The target was a bacterial putative nuclease of a predicted toxin-antitoxin system.

Target sequence: MKFLIDECLSPDLVLVAQQVGHEAHHLVRIGKAGWKDWNVLRYVADGDFVLVTNNASDFRRLYAVQPLHAGLVIIIPNVGRVVQRQLFKAALDQLAELGEPVNQVLEIDLVGDEVTIGVYDLPVET

Starting nanobody, numbered sequentially along the chain: EVQLVESGGGLVQPGGSLRLSCAASGFTFSDSDMSWVRQAPGKGLEWIGRIYTGGLTRYNPSLKSLVTISRDNSKNTLYLQMNSLRAEDTATYYCAKDKMGTRRYSSNAAYDYWGQGTTVTVSS

In silico complex, binder last:
Amino acid sequence: MKFLIDECLSPDLVLVAQQVGHEAHHLVRIGKAGWKDWNVLRYVADGDFVLVTNNASDFRRLYAVQPLHAGLVIIIPNVGRVVQRQLFKAALDQLAELGEPVNQVLEIDLVGDEVTIGVYDLPVET
Amino acid sequence: EVQLVESGGGLVQPGGSLRLSCAASGFTFSDSDMSWVRQAPGKGLEWIGRIYTGGLTRYNPSLKSLVTISRDNSKNTLYLQMNSLRAEDTATYYCAKDKMGTRRYSSNAAYDYWGQGTTVTVSS
């Protein structure tokens, strides 16, 4: 899979994805820092990237109207880079079970020391 | 020579509790993600949960109310605490070292090494 890591998350997540055999890029490292959300969406769509973001509310709205996308991963909690790496690793573990998350969203959260993962379709089927 | 040795299995009554241990050697335990899996008689593998190198845990949703995974890196030991055990929890319980580049949890391809297992029987 190919991942695009949002600027609000640690660049370390690129290494986490690469260690398990995925391609990954960070918005800051590809010179796209400060892009508006629609630019990010266009770039993600053109490259078939799974977007990884901490911005749940904005991207839930944007992906709700995308008829086709390669998938969205949302890291819900505001945590430091060490914890972010563990949460993203757990997301990658779930994706190994699911396969490519076409029109799906993975939301990664913490309850105490437990990683929880929600998976749902977006857009919602009518 | 990598070794994973499970212990603490046995016969327990319904509603009982049991703590399993897994002694690890031959690899850097603190650098490895670790899993517990089980296999009931005549059934496939069922993943119980995983503990990451940093100590965060992830559980099979169907088992999460029954189990707690912990690790002690100073003792190279992985633990599984099981509570409120039921007859359907009768199985062989395995400790497994997760392979880098994790695959499906119920596949043996997801794991570098396995223990021999410890048997838990839940019966009145």

All structures and outcomes here were predicted by a model, not measured in an experiment.

The first variant changed the binder's Y to F at position 52 and G to I at position 101. Y52, in CDR2, had rested against target K89 and A90 and hydrogen-bonded to D93, while G101, in CDR3, had grazed target Q19 and V20. Predicted affinity was far lower than for the start. No reliable pose emerged. Losing the hydroxyl that reached D93 was one plausible cause.

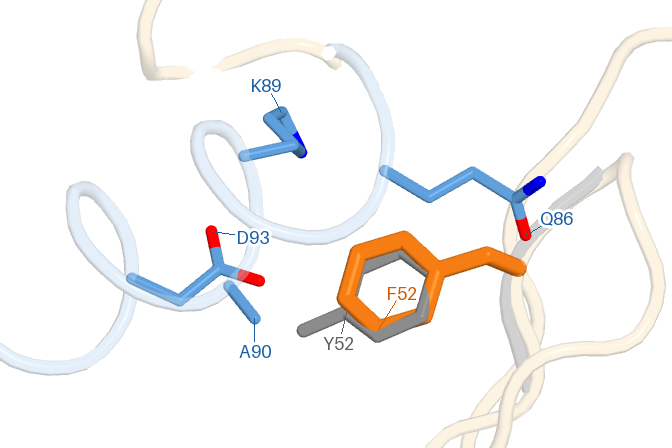
Y to F at position 52, overlaid on the earlier pose, with the old side chain gray, the new one orange and target Q86, K89, A90 and D93 blue. Dashes in these pictures mark polar contacts in a single prediction; the description keeps to bonds found in a majority of the models.

Y to N at position 52 came with R to K at position 104, replacing the ring beside target K89 and an arginine lying against target E97. Computed binding went down sharply. The model could not place the binder confidently; asparagine, although polar, may have been too short to stand in for tyrosine.

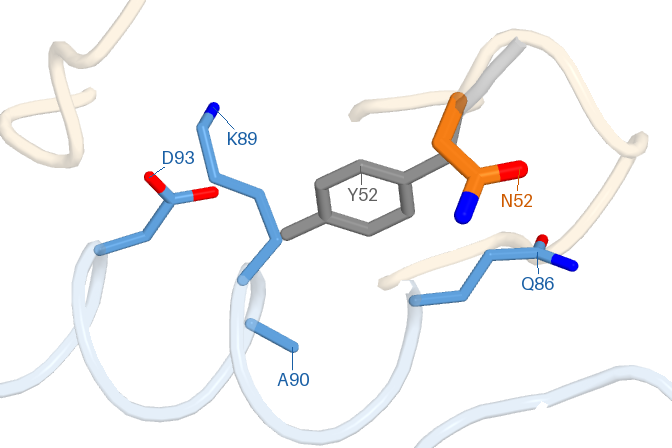
Y to N at position 52, overlaid on the earlier pose, near target Q86, K89, A90 and D93.

Next, Y to K at position 52 was paired with Y to F at position 105. Y52 had bonded to target D93, and Y105 had met target E97 through packing and a backbone hydrogen bond. The pair was predicted to be very damaging. The pose was uncertain, though lysine beside target K89 could have added repulsion.

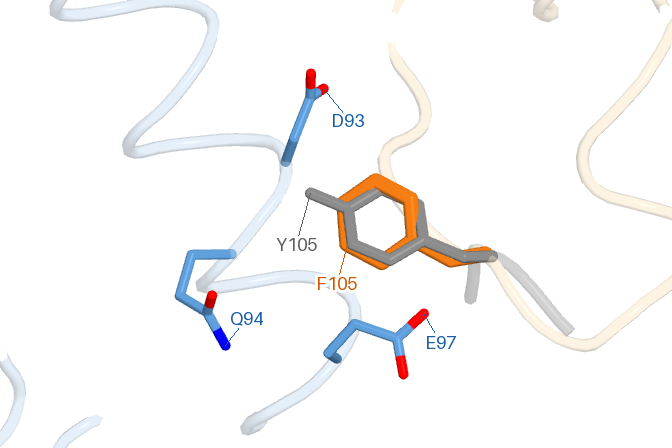
Y to F at position 105, overlaid on the earlier pose, near target D93, Q94 and E97.

Another variant combined R to S at position 58, R to Q at position 104 and S to H at position 106. R58 had hydrogen-bonded to target Q94 and lain against Q94 and I117; R104 and, faintly, S106 had touched target E97. By the model, it was much less likely to bind. No dependable complex formed, perhaps because it had lost packing and positive charge near an acidic surface.

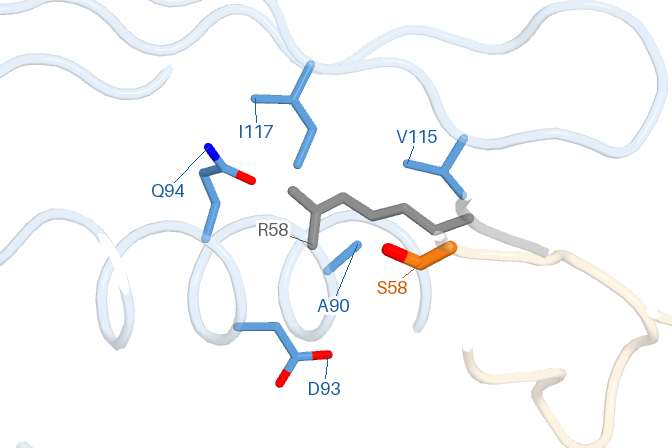
R to S at position 58, with target A90, D93, Q94, V115 and I117.

Within CDR2, G to R at position 54 joined R to Y at position 58 and Y to F at position 59. G54 had skimmed target Q86, R58 had engaged target Q94 and I117, and Y59 had leaned on target E114. Predicted affinity was lower. R54 reached target V82 and Q86, Y58 kept its predecessor's partners and added target V115, and F59 stayed against target E114. However, binder K64 and R104 lost their packing with target E114 and E97, respectively, which may have outweighed the gains.

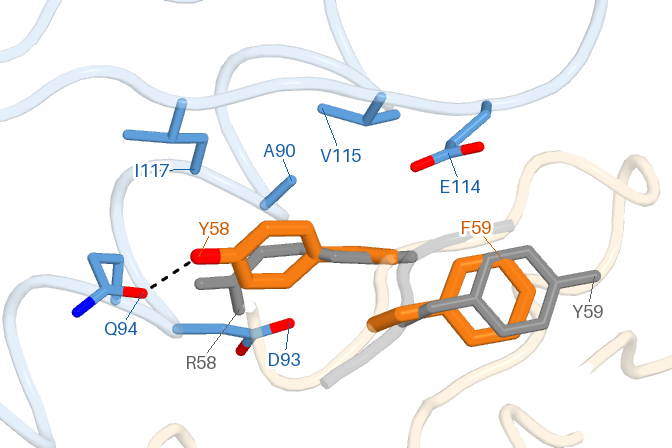
R to Y at position 58 and Y to F at position 59, with target Q94, E114, V115 and I117.

Y to L at position 52 was tried with L to I at position 56. Y52 had covered target K89 and A90. L56 had nestled among target Q86, L110, D113 and V115, with a backbone hydrogen bond to Q86. Computed binding went far down, leaving no trustworthy pose. Leucine lacked the tyrosine hydroxyl, and isoleucine's branch near the backbone might have fitted poorly.

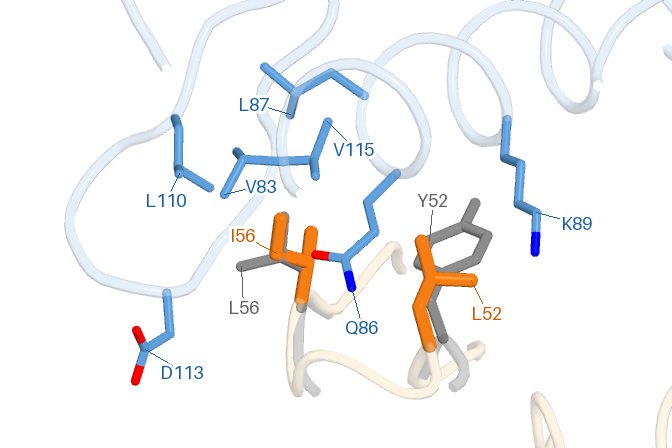
L to I at position 56 and Y to L at position 52, with target Q86, K89, L110, D113 and V115.

L to R at position 56, R to L at position 58 and Y to I at position 105 replaced residues that had touched target L110, Q94 and E97, respectively, among others. This combination was predicted to be severely damaging. Its contacts could not be assigned, but a charge beside target L110 and V115 was probably costly to bury.

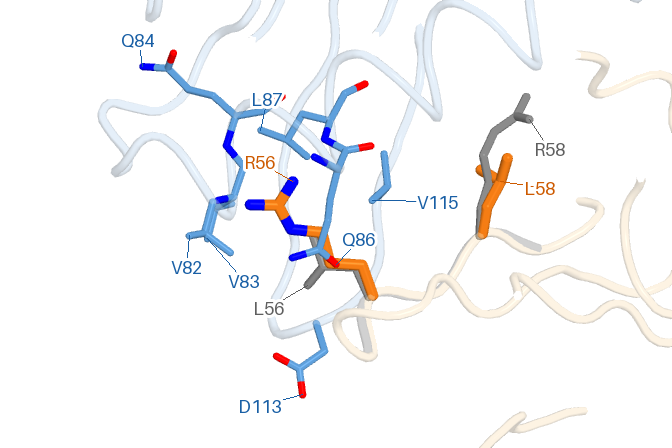
L to R at position 56 and R to L at position 58, overlaid on the earlier pose, near target V83, Q86, L87, D113 and V115.

R to Y at position 58 returned alongside R to H at position 103 and R to N at position 104. R58 had engaged target Q94 and I117, R103 had brushed target A96 and E97, and R104 had rested on E97. The variant was less likely to bind, by the model. Y58 bonded to target Q94 and met V115 and I117, but H103 and N104 made only glancing contact, and binder K64 lost its packing with target E114. Removing arginines near acidic target residues may have weakened the attraction.

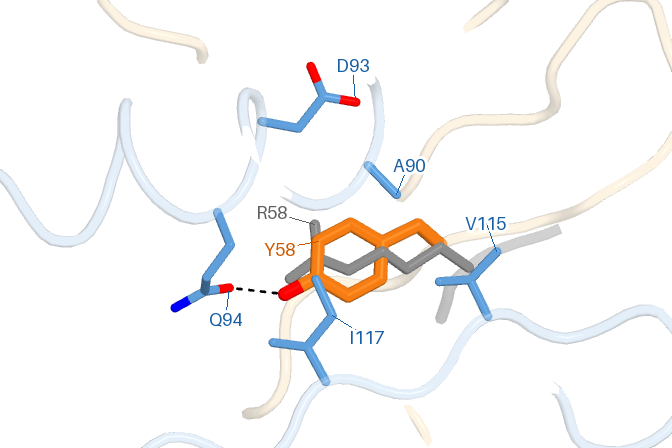
R to Y at position 58, with target A90, D93, Q94, V115 and I117.

With the start still the running best, Y to L at position 52 was combined with T to Y at position 57 and T to N at position 102. Y52 and T102 had hydrogen-bonded to target D93. T57 had paired backbone to backbone with target D113 and V115, its hydroxyl also reaching the D113 backbone. Predicted affinity was much lower. The model settled on no clear pose, possibly because these closely fitted polar contacts were disturbed together.

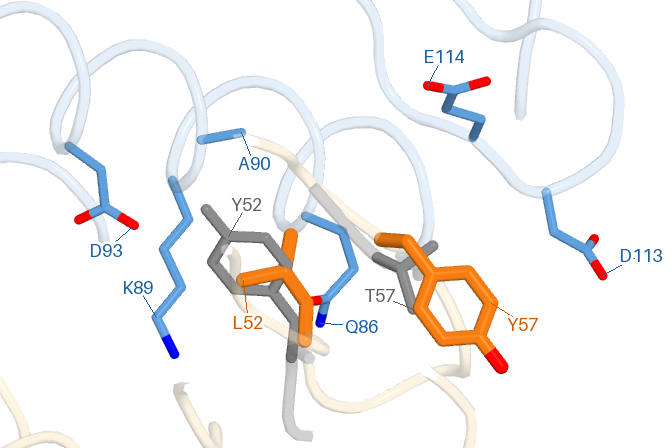
T to Y at position 57 and Y to L at position 52, with target K89, A90, D93, D113 and E114.

In CDR3, T to G at position 102 and R to P at position 104 replaced residues that had bonded to target D93 and packed against target E97, respectively. Computed binding went up, and this variant became the running best. G102 only grazed target V20 and A96, and P104 target A96 and E97, while binder M100 gained packing with target Q19. These contacts explained little; glycine and proline may have favored a more suitable loop shape.

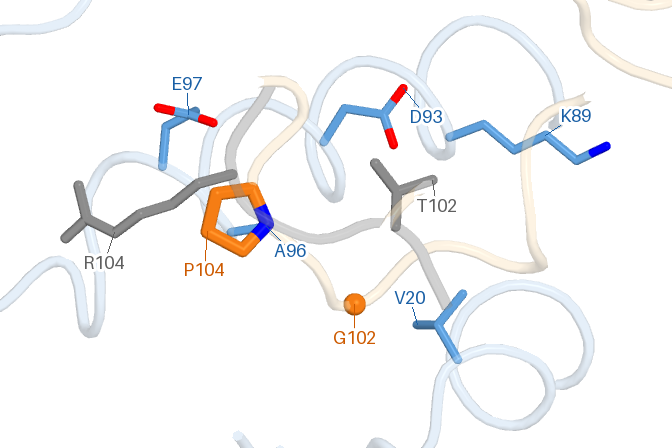
T to G at position 102 and R to P at position 104, with target V20, D93, A96 and E97.

On that background came D to Q at position 33 and Y to G at position 105. D33, in CDR1, had formed a salt bridge with target K89, and Y105 had lain against target E97. The model rated the variant far less likely to bind and gave no reliable pose. Loss of the charge, the ring or both could have been responsible.

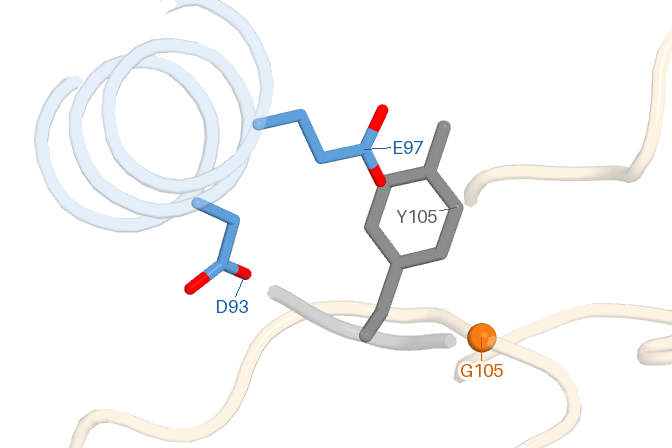
Y to G at position 105, with target D93 and E97.

The next mutations were Y to N at position 59, G to F at position 101 and Y to R at position 105. Y59 had touched target E114 and Y105 target E97, while G101 had scarcely reached target V20. Together they were predicted to be advantageous, and all were carried forward. F101 packed among target V16, Q19, V20, K89 and L92, N59 hydrogen-bonded to target E114, and R105 added a salt bridge to target E97. The backbone of binder G102 also bonded to target D93, although binder T57, R58 and K64 gave up some contact. Covering a largely hydrophobic patch with the new ring seemed a likely contributor, but was not tested alone.

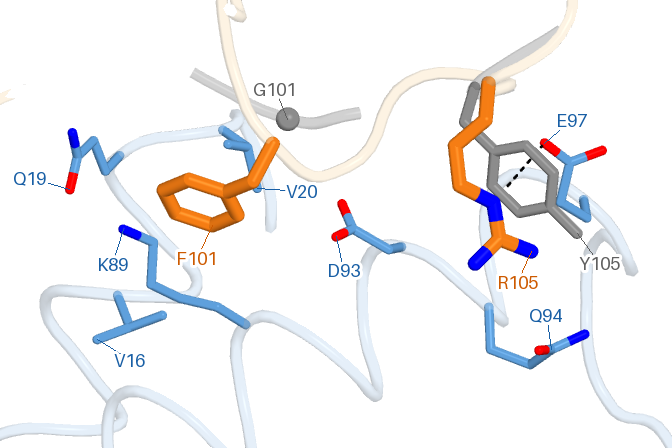
G to F at position 101 and Y to R at position 105, with target V16, Q19, V20, K89 and E97.

L to R at position 56 was then paired with N to S at position 59. L56 had sat among target Q86, L110, D113 and V115, and N59 had bonded to target E114. Against the running best, computed binding went down steeply. As with the earlier R56 variant, the binder could not be placed confidently, again suggesting that the site disfavored a long, charged side chain.

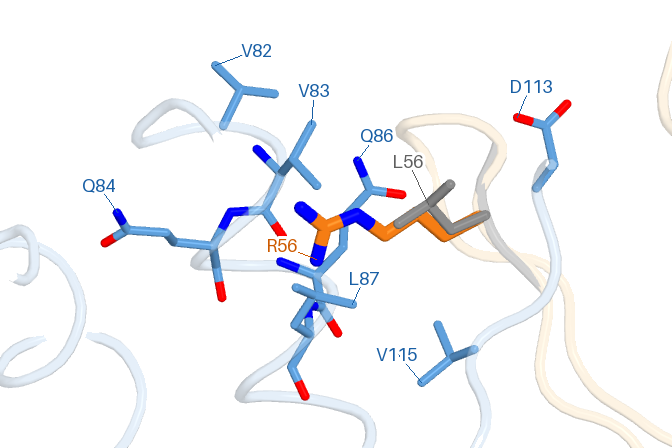
L to R at position 56, overlaid on the earlier pose, near target V83, Q86, L87, D113 and V115.

R to Y at position 105 came with N to P at position 108. R105 had formed a salt bridge with target E97, whereas N108 had made no lasting target contact. Predicted affinity was higher, making this the running best. Y105 packed against target D93 and E97 and retained the backbone hydrogen bond to E97. P108 made no persistent contact either, so the gain may have come from aromatic packing, a stiffer loop or both.

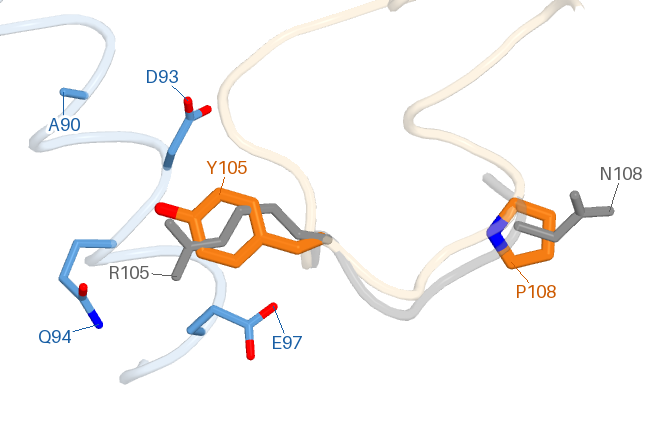
R to Y at position 105 and N to P at position 108, with target A90, D93, Q94 and E97.

F to G at position 101 was combined with P to Y at position 104. F101 had covered the patch around target V16, V20 and L92, and P104 by then rested on target A96. The pair was predicted to be highly damaging. Y104 packed against target A96 and E97, but G101 merely brushed target Q19 and V20. Binder M100 lost its packing with target V20, and binder G102 its bond to target D93, suggesting that the ring had helped seat its neighbors.

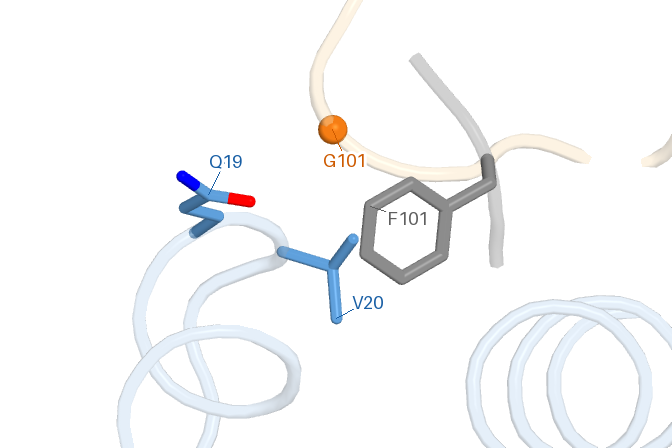
F to G at position 101, with the old binder overlaid on the new pose, near target Q19 and V20.

The best design overall carried Y to N at position 59, G to F at position 101, T to G at position 102, R to P at position 104 and N to P at position 108, with Y105 restored. Its predicted affinity was far higher than that of the start, and its interface was modelled confidently.

Final sequence: EVQLVESGGGLVQPGGSLRLSCAASGFTFSDSDMSWVRQAPGKGLEWIGRIYTGGLTRNNPSLKSLVTISRDNSKNTLYLQMNSLRAEDTATYYCAKDKMFGRPYSSPAAYDYWGQGTTVTVSS

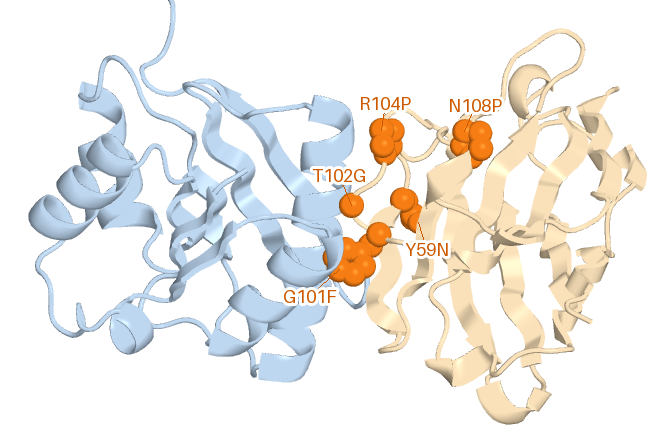
The whole final complex, with the target pale blue, the binder pale orange and side chains that differ from the start as orange spheres.

The predictions favored a binder with D33 opposite target K89, R50 opposite target D93, and Y52 offering both a ring and a hydroxyl to that helix. In CDR2 they preferred aliphatic L56 beside target L110 and V115, T57 paired with the target backbone, and R58 reaching target Q94 and I117, with polar N59 at target E114. In CDR3 they favored aromatic F101 on the target's V16, V20 and L92 patch, glycine at 102, prolines at 104 and 108, and Y105 against target D93 and E97. They argued against replacing binder Y52 or R58, putting a charge at 56, neutralizing D33, or trimming 101 or 105 to glycine. Because every variant combined mutations, each single-position preference remained an inference.